Designing a minibinder against a Spo0E family phosphatase

The starting design is an 85-residue minibinder with three helices. It lays the first and third against a largely helical target, an aspartyl-phosphate phosphatase Spo0E family protein from Shouchella. All structures and binding outcomes here are computer predictions, and none comes from an experiment.

Target sequence: MDVYYIRLSLAEIKLDLLSFAYQAATSGFDEIEHSGEQLTAIVKKVDQLDEVLERVIRKKEIGKIRDE

Starting design: SRQRKLKVLALEFGADYMLGFLMMMRRGISNEEIERRLGKFTKESIEDIARESGVPKEEVKEGVERIARFNFKLLVFFRRELENQ

Predicted structure:
């Protein structure tokens, strides 16, 4: 599986989260235009990353069984 | 510089805090349990950041805990707004 995809996706998510928090700090939580849509897009990226991580974990566990 | 290192590490802490919240939220973990788990993460992060930056632990603690409180309130607010849709 693609370690570079995981690292890149993680960096993108972190930057999106920092941007979101910066807007909240400067504008107030309830003043962020389209905040629901913005954070939902971030959550979709998190869900995608989480699915990739689950596949990596399962693949590693299968590898341990084969090596035993 | 130590203060520059502190700023970089604190930004990364804030991003990691928020990511952890979202991952736990998507698994249906309660805000109370998320707060407990992130509280442990925050304490560990304060030790790590103080060590890596060379900034005294009490100064690091003040800044990191402020970030944690803000990010927690922000993400709880957002979670509630999503549930009201």
């Amino acid at each position: 599986m693609d370690v570079y995809y995981i690292r890149l996706s993680l960096a993108e998510i972190k930057l999106d989260l920092l941007s979101f928090a910066y807007q909240a700090a400067t504008s107030g939580f309830d003043e962020i235009e389209h905040s629901g849509e913005q954070l939902t897009a971030i959550v979709k990226k998190v869900d995608q990353l989480d699915e990739v991580l689950e596949r990596v974990i399962r693949k590693k566990e299968i590898g341990k069984i084969r090596d035993e | 510089s130590r203060q520059r290192k502190l700023k970089v590490l604190a930004l990364e802490f804030g991003a990691d805090y928020m990511l952890g919240f979202l991952m736990m939220m998507r698994r249906g973990i309660s805000n109370e349990e998320i707060e407990r788990r992130l509280g442990k993460f925050t304490k560990e992060s304060i030790e790590d950041i103080a060590r890596e930056s060379g900034v005294p632990k009490e100064e690091v603690k003040e800044g990191v805990e402020r970030i944690a409180r803000f990010n927690f309130k922000l993400l709880v607010f957002f979670r509630r707004e999503l549930e009201n849709q």

On binder helix 1, A15, M18, L19 and L22 cover a hydrophobic patch formed by the target's L17, L18, A21, V43 and V46. Salt bridges flank it, joining binder D16, R26 and R27 to target K14, D47 and D50, respectively. On helix 3, F70, K73, L74 and F77 gather around the target's loop residue F29, while binder F78 reaches target S35 and L39. Each design below makes swaps in the current lead, initially this one, and is compared with it.

The first design is N71->Y on helix 3, where the asparagine only grazes target A21. The variant seems, by prediction, to bind less strongly than the current lead, and is dropped. It has no reliable placement on the target, so there are no new contacts to explain why.

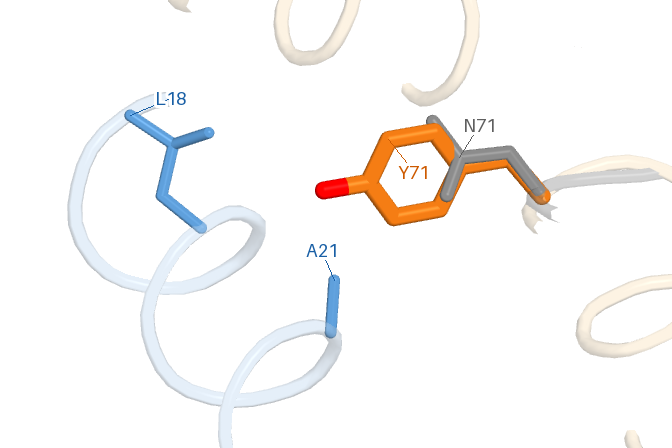
N71->Y near target L18 and A21, overlaid on the earlier pose, with the old side chain gray, the new one orange and target residues blue. Here and below, any dashes link polar atoms that lie close in one sampled model; the text goes by what most predictions agree on, which may be fewer bonds.

Next comes R26->V. The arginine lies against target V43 and forms the salt bridge with D47. With this swap, predicted binding should weaken, so the lead stays. No trustworthy pose emerges. Valine cannot pair with an acid, and that loss may matter in this sequence.

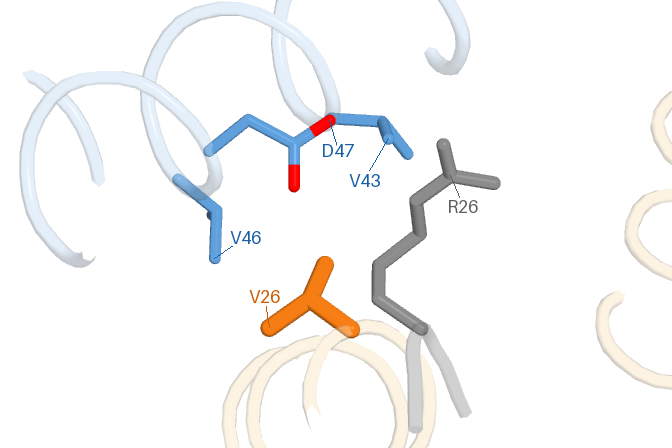
R26->V beside target V43, V46 and D47.

The third design combines A15->Q, D16->Q and F77->V. The alanine sits against target K14 and L18, the aspartate pairs with K14, and the phenylalanine meets F29 and D30. Predicted affinity falls far below the current lead's, and the swaps are discarded. The binder's position becomes uncertain. Crowding at 15, lost charge at 16 and a smaller side chain at 77 could each contribute.

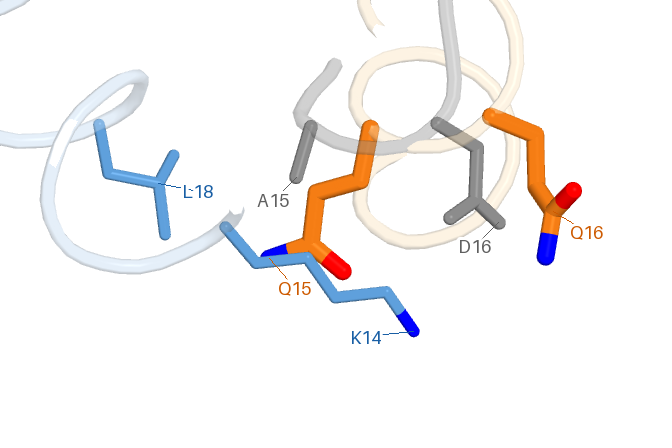
A15->Q and D16->Q beside target K14 and L18.

The fourth design joins G14->S, at a glycine with no lasting target contact, to R26->V and N71->Y, again replacing the partners of target V43, D47 and A21. Versus the current lead, it is probably the stronger binder in the model, and it takes over. Binder S14 brushes target A21, V26 rests on V46, D47 and D50, and Y71 meets F20. Binder L11 also gains target A21 and Y22, while neighbouring contacts rearrange. Two swaps that lost separately thus help as part of a set. Serine may steady helix 1, but no design isolates its contribution.

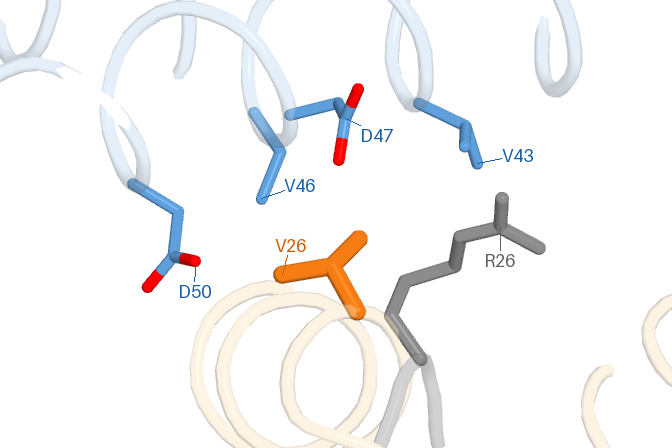
R26->V with target V43, V46, D47 and D50.

The next design makes L19->D, M23->Y, V26->A and Y71->F. The leucine touches target L17, the methionine skims V46 and L53, the valine contacts V46, D47 and D50, and the tyrosine meets F20. This variant appears to bind far less strongly in the prediction and is set aside. It finds no dependable pose. Burying aspartate beside a leucine is a plausible cost, though the four swaps cannot be separated.

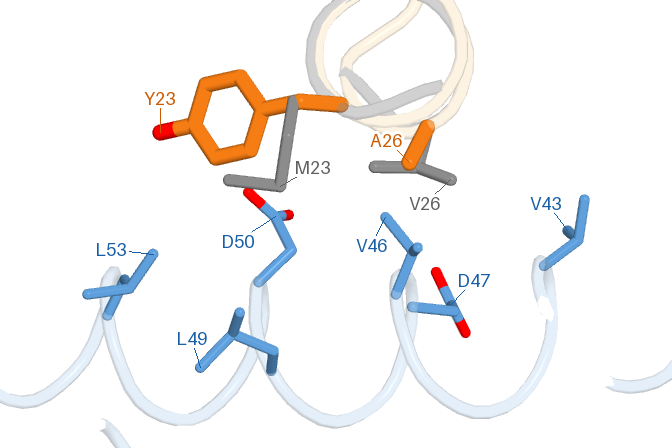
V26->A and M23->Y overlaid on the earlier pose, near target V46, D47, L49, D50 and L53.

M23->F changes only that methionine, with its light hold on target V46 and L53. Binding is expected to strengthen, and this becomes the current lead. The ring settles against target V46, L49, D50 and L53, and binder L19 picks up target L10. A large, rigid, nonpolar side chain likely fills this mostly hydrophobic patch better than flexible methionine does.

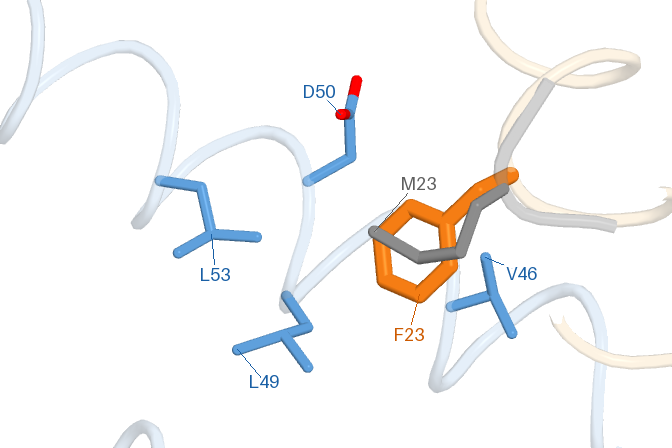
M23->F with target V46, L49, D50 and L53.

E12->Y replaces a helix 1 glutamate that just reaches target L18. Computed affinity declines sharply from the current lead, which is kept. The variant cannot be placed with confidence, and the glutamate's faint contact does not explain so large a change.

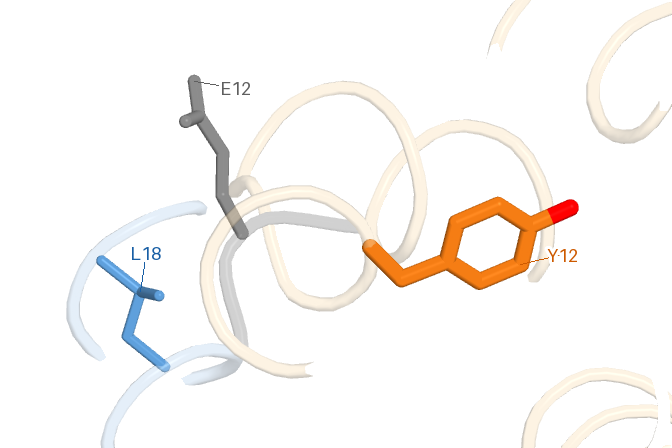
E12->Y overlaid on the earlier pose, near target L18.

Y17->F, G20->L and G63->L alter three positions with no consistent target contact. Against the current lead, this is predicted to be about an equally good binder, and it is not adopted. The new side chains also stay clear of the target, which may be why the added hydrophobicity does little.

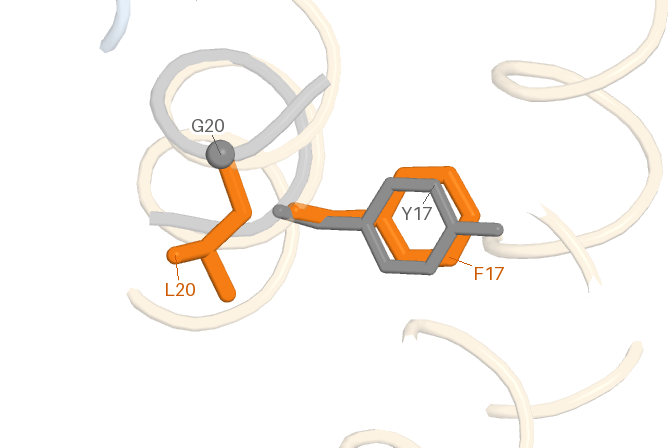
Y17->F and G20->L, with no target residue near enough to draw.

F77->E and E81->K come next, on helix 3. Neither old residue holds the target in the current lead, as F77 has lost its starting contacts. It seems from the modelling that this variant binds more strongly, and both swaps are kept. Neither new residue engages the target, so contacts do not explain the gain. Opposite charges one turn apart might stabilize the helix.

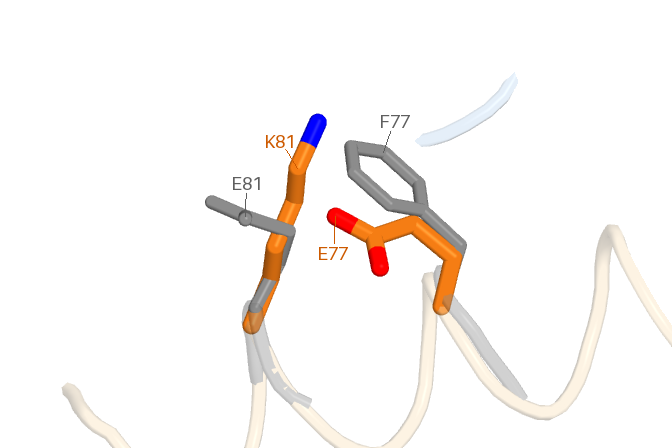
F77->E and E81->K, with no target residue close by.

The tenth design makes F23->Y, R27->Q, F70->S and F78->Y. Binder F23 covers target V46, L49, D50 and L53, R27 pairs with D50, F70 touches F29, and F78 meets L39, T40 and V43. Predicted binding should weaken greatly, leaving the lead unchanged. The pose shifts and all four positions lose their hold, while binder L22 and V26 let go of target V46 and D50. Making hydrophobic contacts more polar while removing a salt bridge probably loosens both helices.

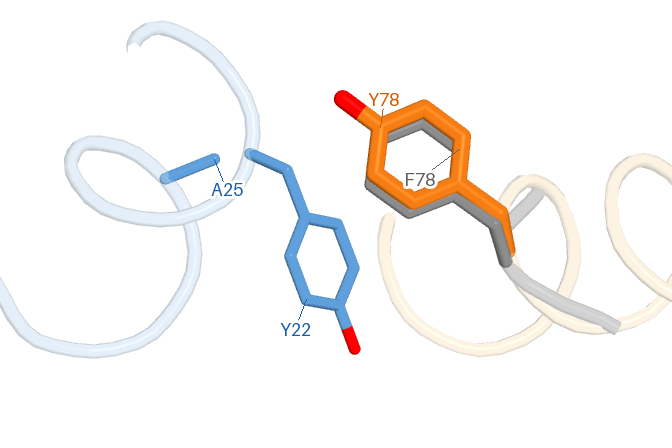
F78->Y near target Y22 and A25, with the old binder overlaid on the new pose.

P56->S changes a loop proline that makes no regular contact with the target. Modelled affinity drops steeply from the current lead, so proline stays. No credible pose is found, and the contacts offer no explanation. The rigid proline may help set the turn between helices 2 and 3.

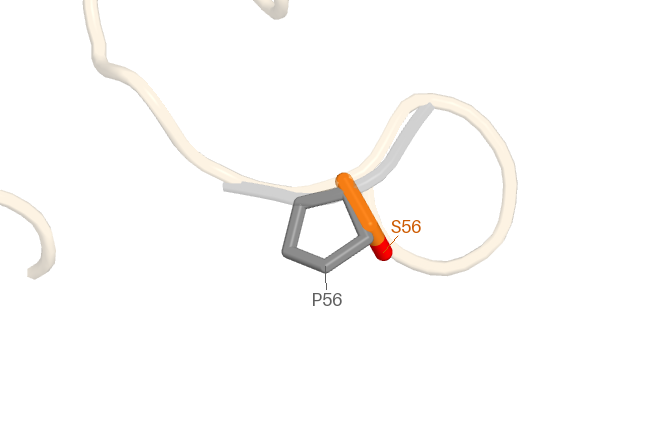
P56->S overlaid on the earlier pose, with no target residue near enough to draw.

Another design combines M18->L, L22->I, F23->Y and F70->R. The old residues touch, in order, target L17 and F20, V43 and V46, the patch from V46 to L53, and F29. Versus the current lead, it is predicted to be much the weaker binder and is dropped. Its placement is unresolved. Altered branching, an added hydroxyl or a charge beside F29 could each disturb the fit.

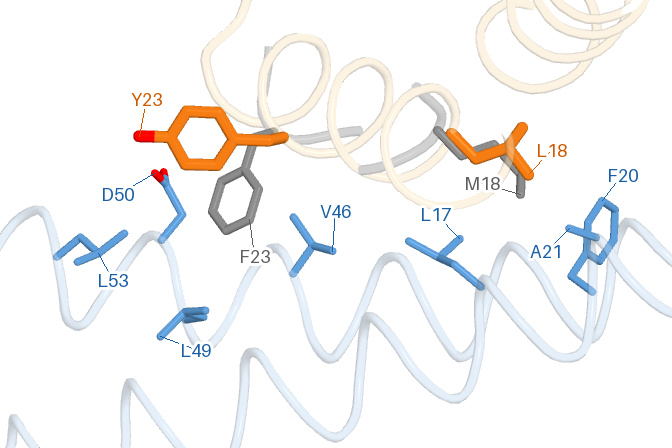
F23->Y and M18->L overlaid on the earlier pose, near target L17, F20, A21, V46, L49, D50 and L53.

A15->E, F23->L, V26->E and F70->K follow. The alanine lies against target L17 and L18, F23 covers the same patch, the valine meets V46 and D50, and F70 touches F29. The variant appears far weaker in predicted binding, and the lead stands. Again there is no reliable pose. Three charges enter nonpolar contacts, and E26 may also repel target D47 and D50.

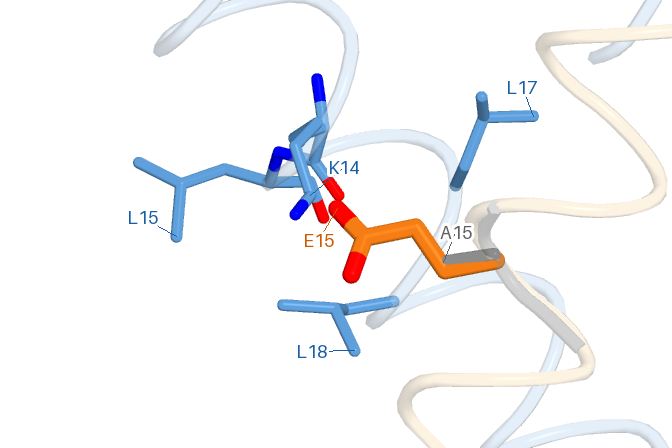
A15->E overlaid on the earlier pose, near target K14, L15, L17 and L18.

R37->E reverses a charge on helix 2, where the arginine has no stable target contact. Binding is expected to stay about the same, and the lead is retained. The glutamate makes no lasting contact either, consistent with a tolerant position outside the interface.

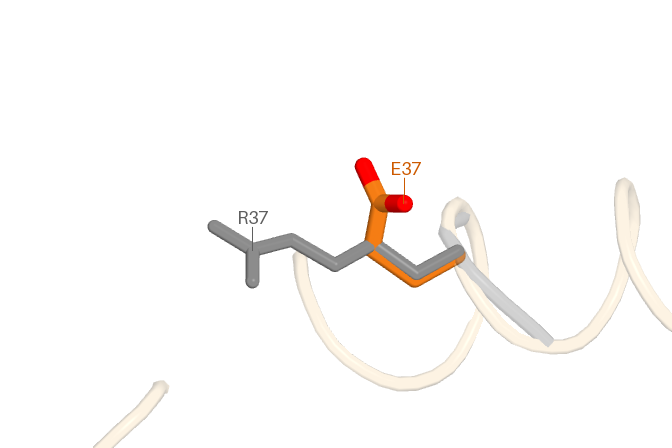
R37->E, with no target residue nearby.

L11->H and F78->I replace a leucine touching target A21 and Y22 and a phenylalanine spanning L39, T40 and V43. Predicted affinity declines heavily from the current lead, and neither swap is kept. Binder H11 retains only target Y22, and I78 only L39. Binder F23 loses target D50, although V26, L74 and L82 gain contacts. Those gains apparently cannot offset poorer coverage at the two ends of the interface.

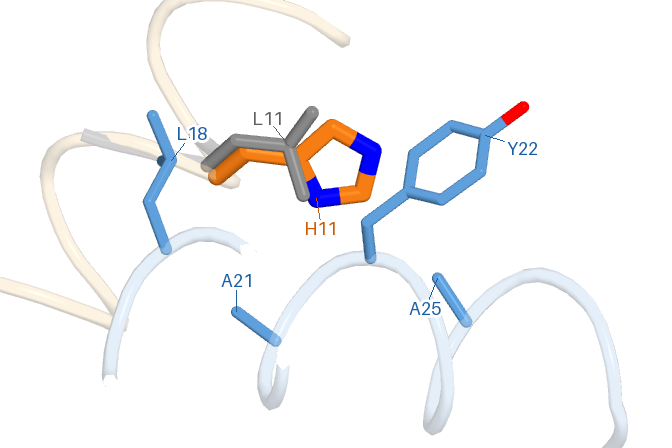
L11->H with target L18, A21, Y22 and A25.

V8->T, M24->G, E52->K and G63->L all change residues without a persistent target contact. Compared with the current lead, this is probably the stronger binder in the model, and all four carry forward. The new residues remain off the interface, but binder V26, I67 and F70 gain target D47, F29 and A24, respectively, while binder M25 loses target V43. The effect is likely indirect, perhaps through helix packing, and no one swap can be credited.

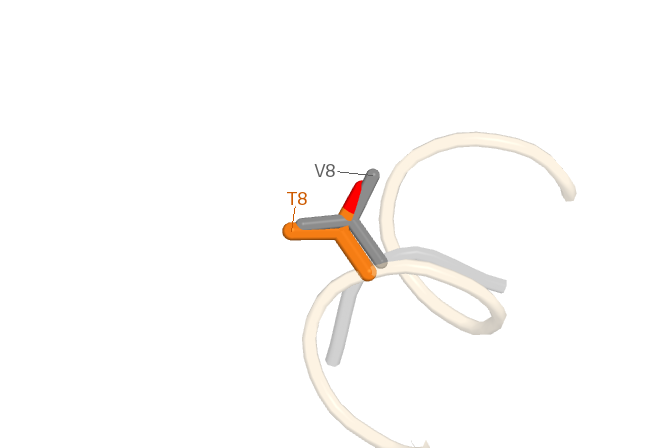
V8->T, with no target residue close enough to draw.

That design is the best overall and is predicted to bind far better than the start, with a confidently modelled interface. It carries V8->T, G14->S, M23->F, M24->G, R26->V, E52->K, G63->L, N71->Y, F77->E and E81->K.

Final design: SRQRKLKTLALEFSADYMLGFLFGMVRGISNEEIERRLGKFTKESIEDIARKSGVPKEEVKELVERIARFYFKLLVEFRRKLENQ

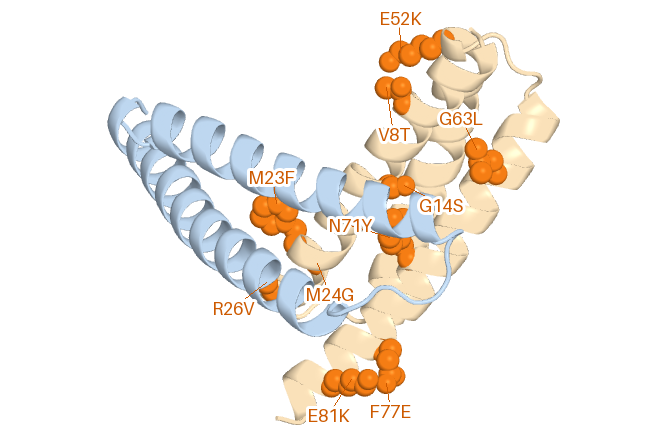
The final complex, with the target pale blue, the binder pale orange and side chains that differ from the start as orange spheres.

The predictions favor a hydrophobic face on two binder helices. On helix 1, L11, a small A15, M18 and L19 cover the target from K14 to Y22, while L22, F23 and V26 cover it from V43 to L53. Phenylalanine at 23 has the clearest support, since it helps as a single swap. On helix 3, binder I67 and F70 hold target F29, Y71 and L74 meet F20, and L75 and F78 meet L39. Charges suit the edges, where binder D16 and R27 pair with target K14 and D50.

The predictions disfavor polar or charged replacements within that face, and shrinking F70 or F78, although this evidence comes from combined swaps. They also disfavor tyrosine at binder position 12 and serine in place of P56. V26 and Y71 are favored only as introduced, together with S14, so a swap is best judged in the sequence that will carry it.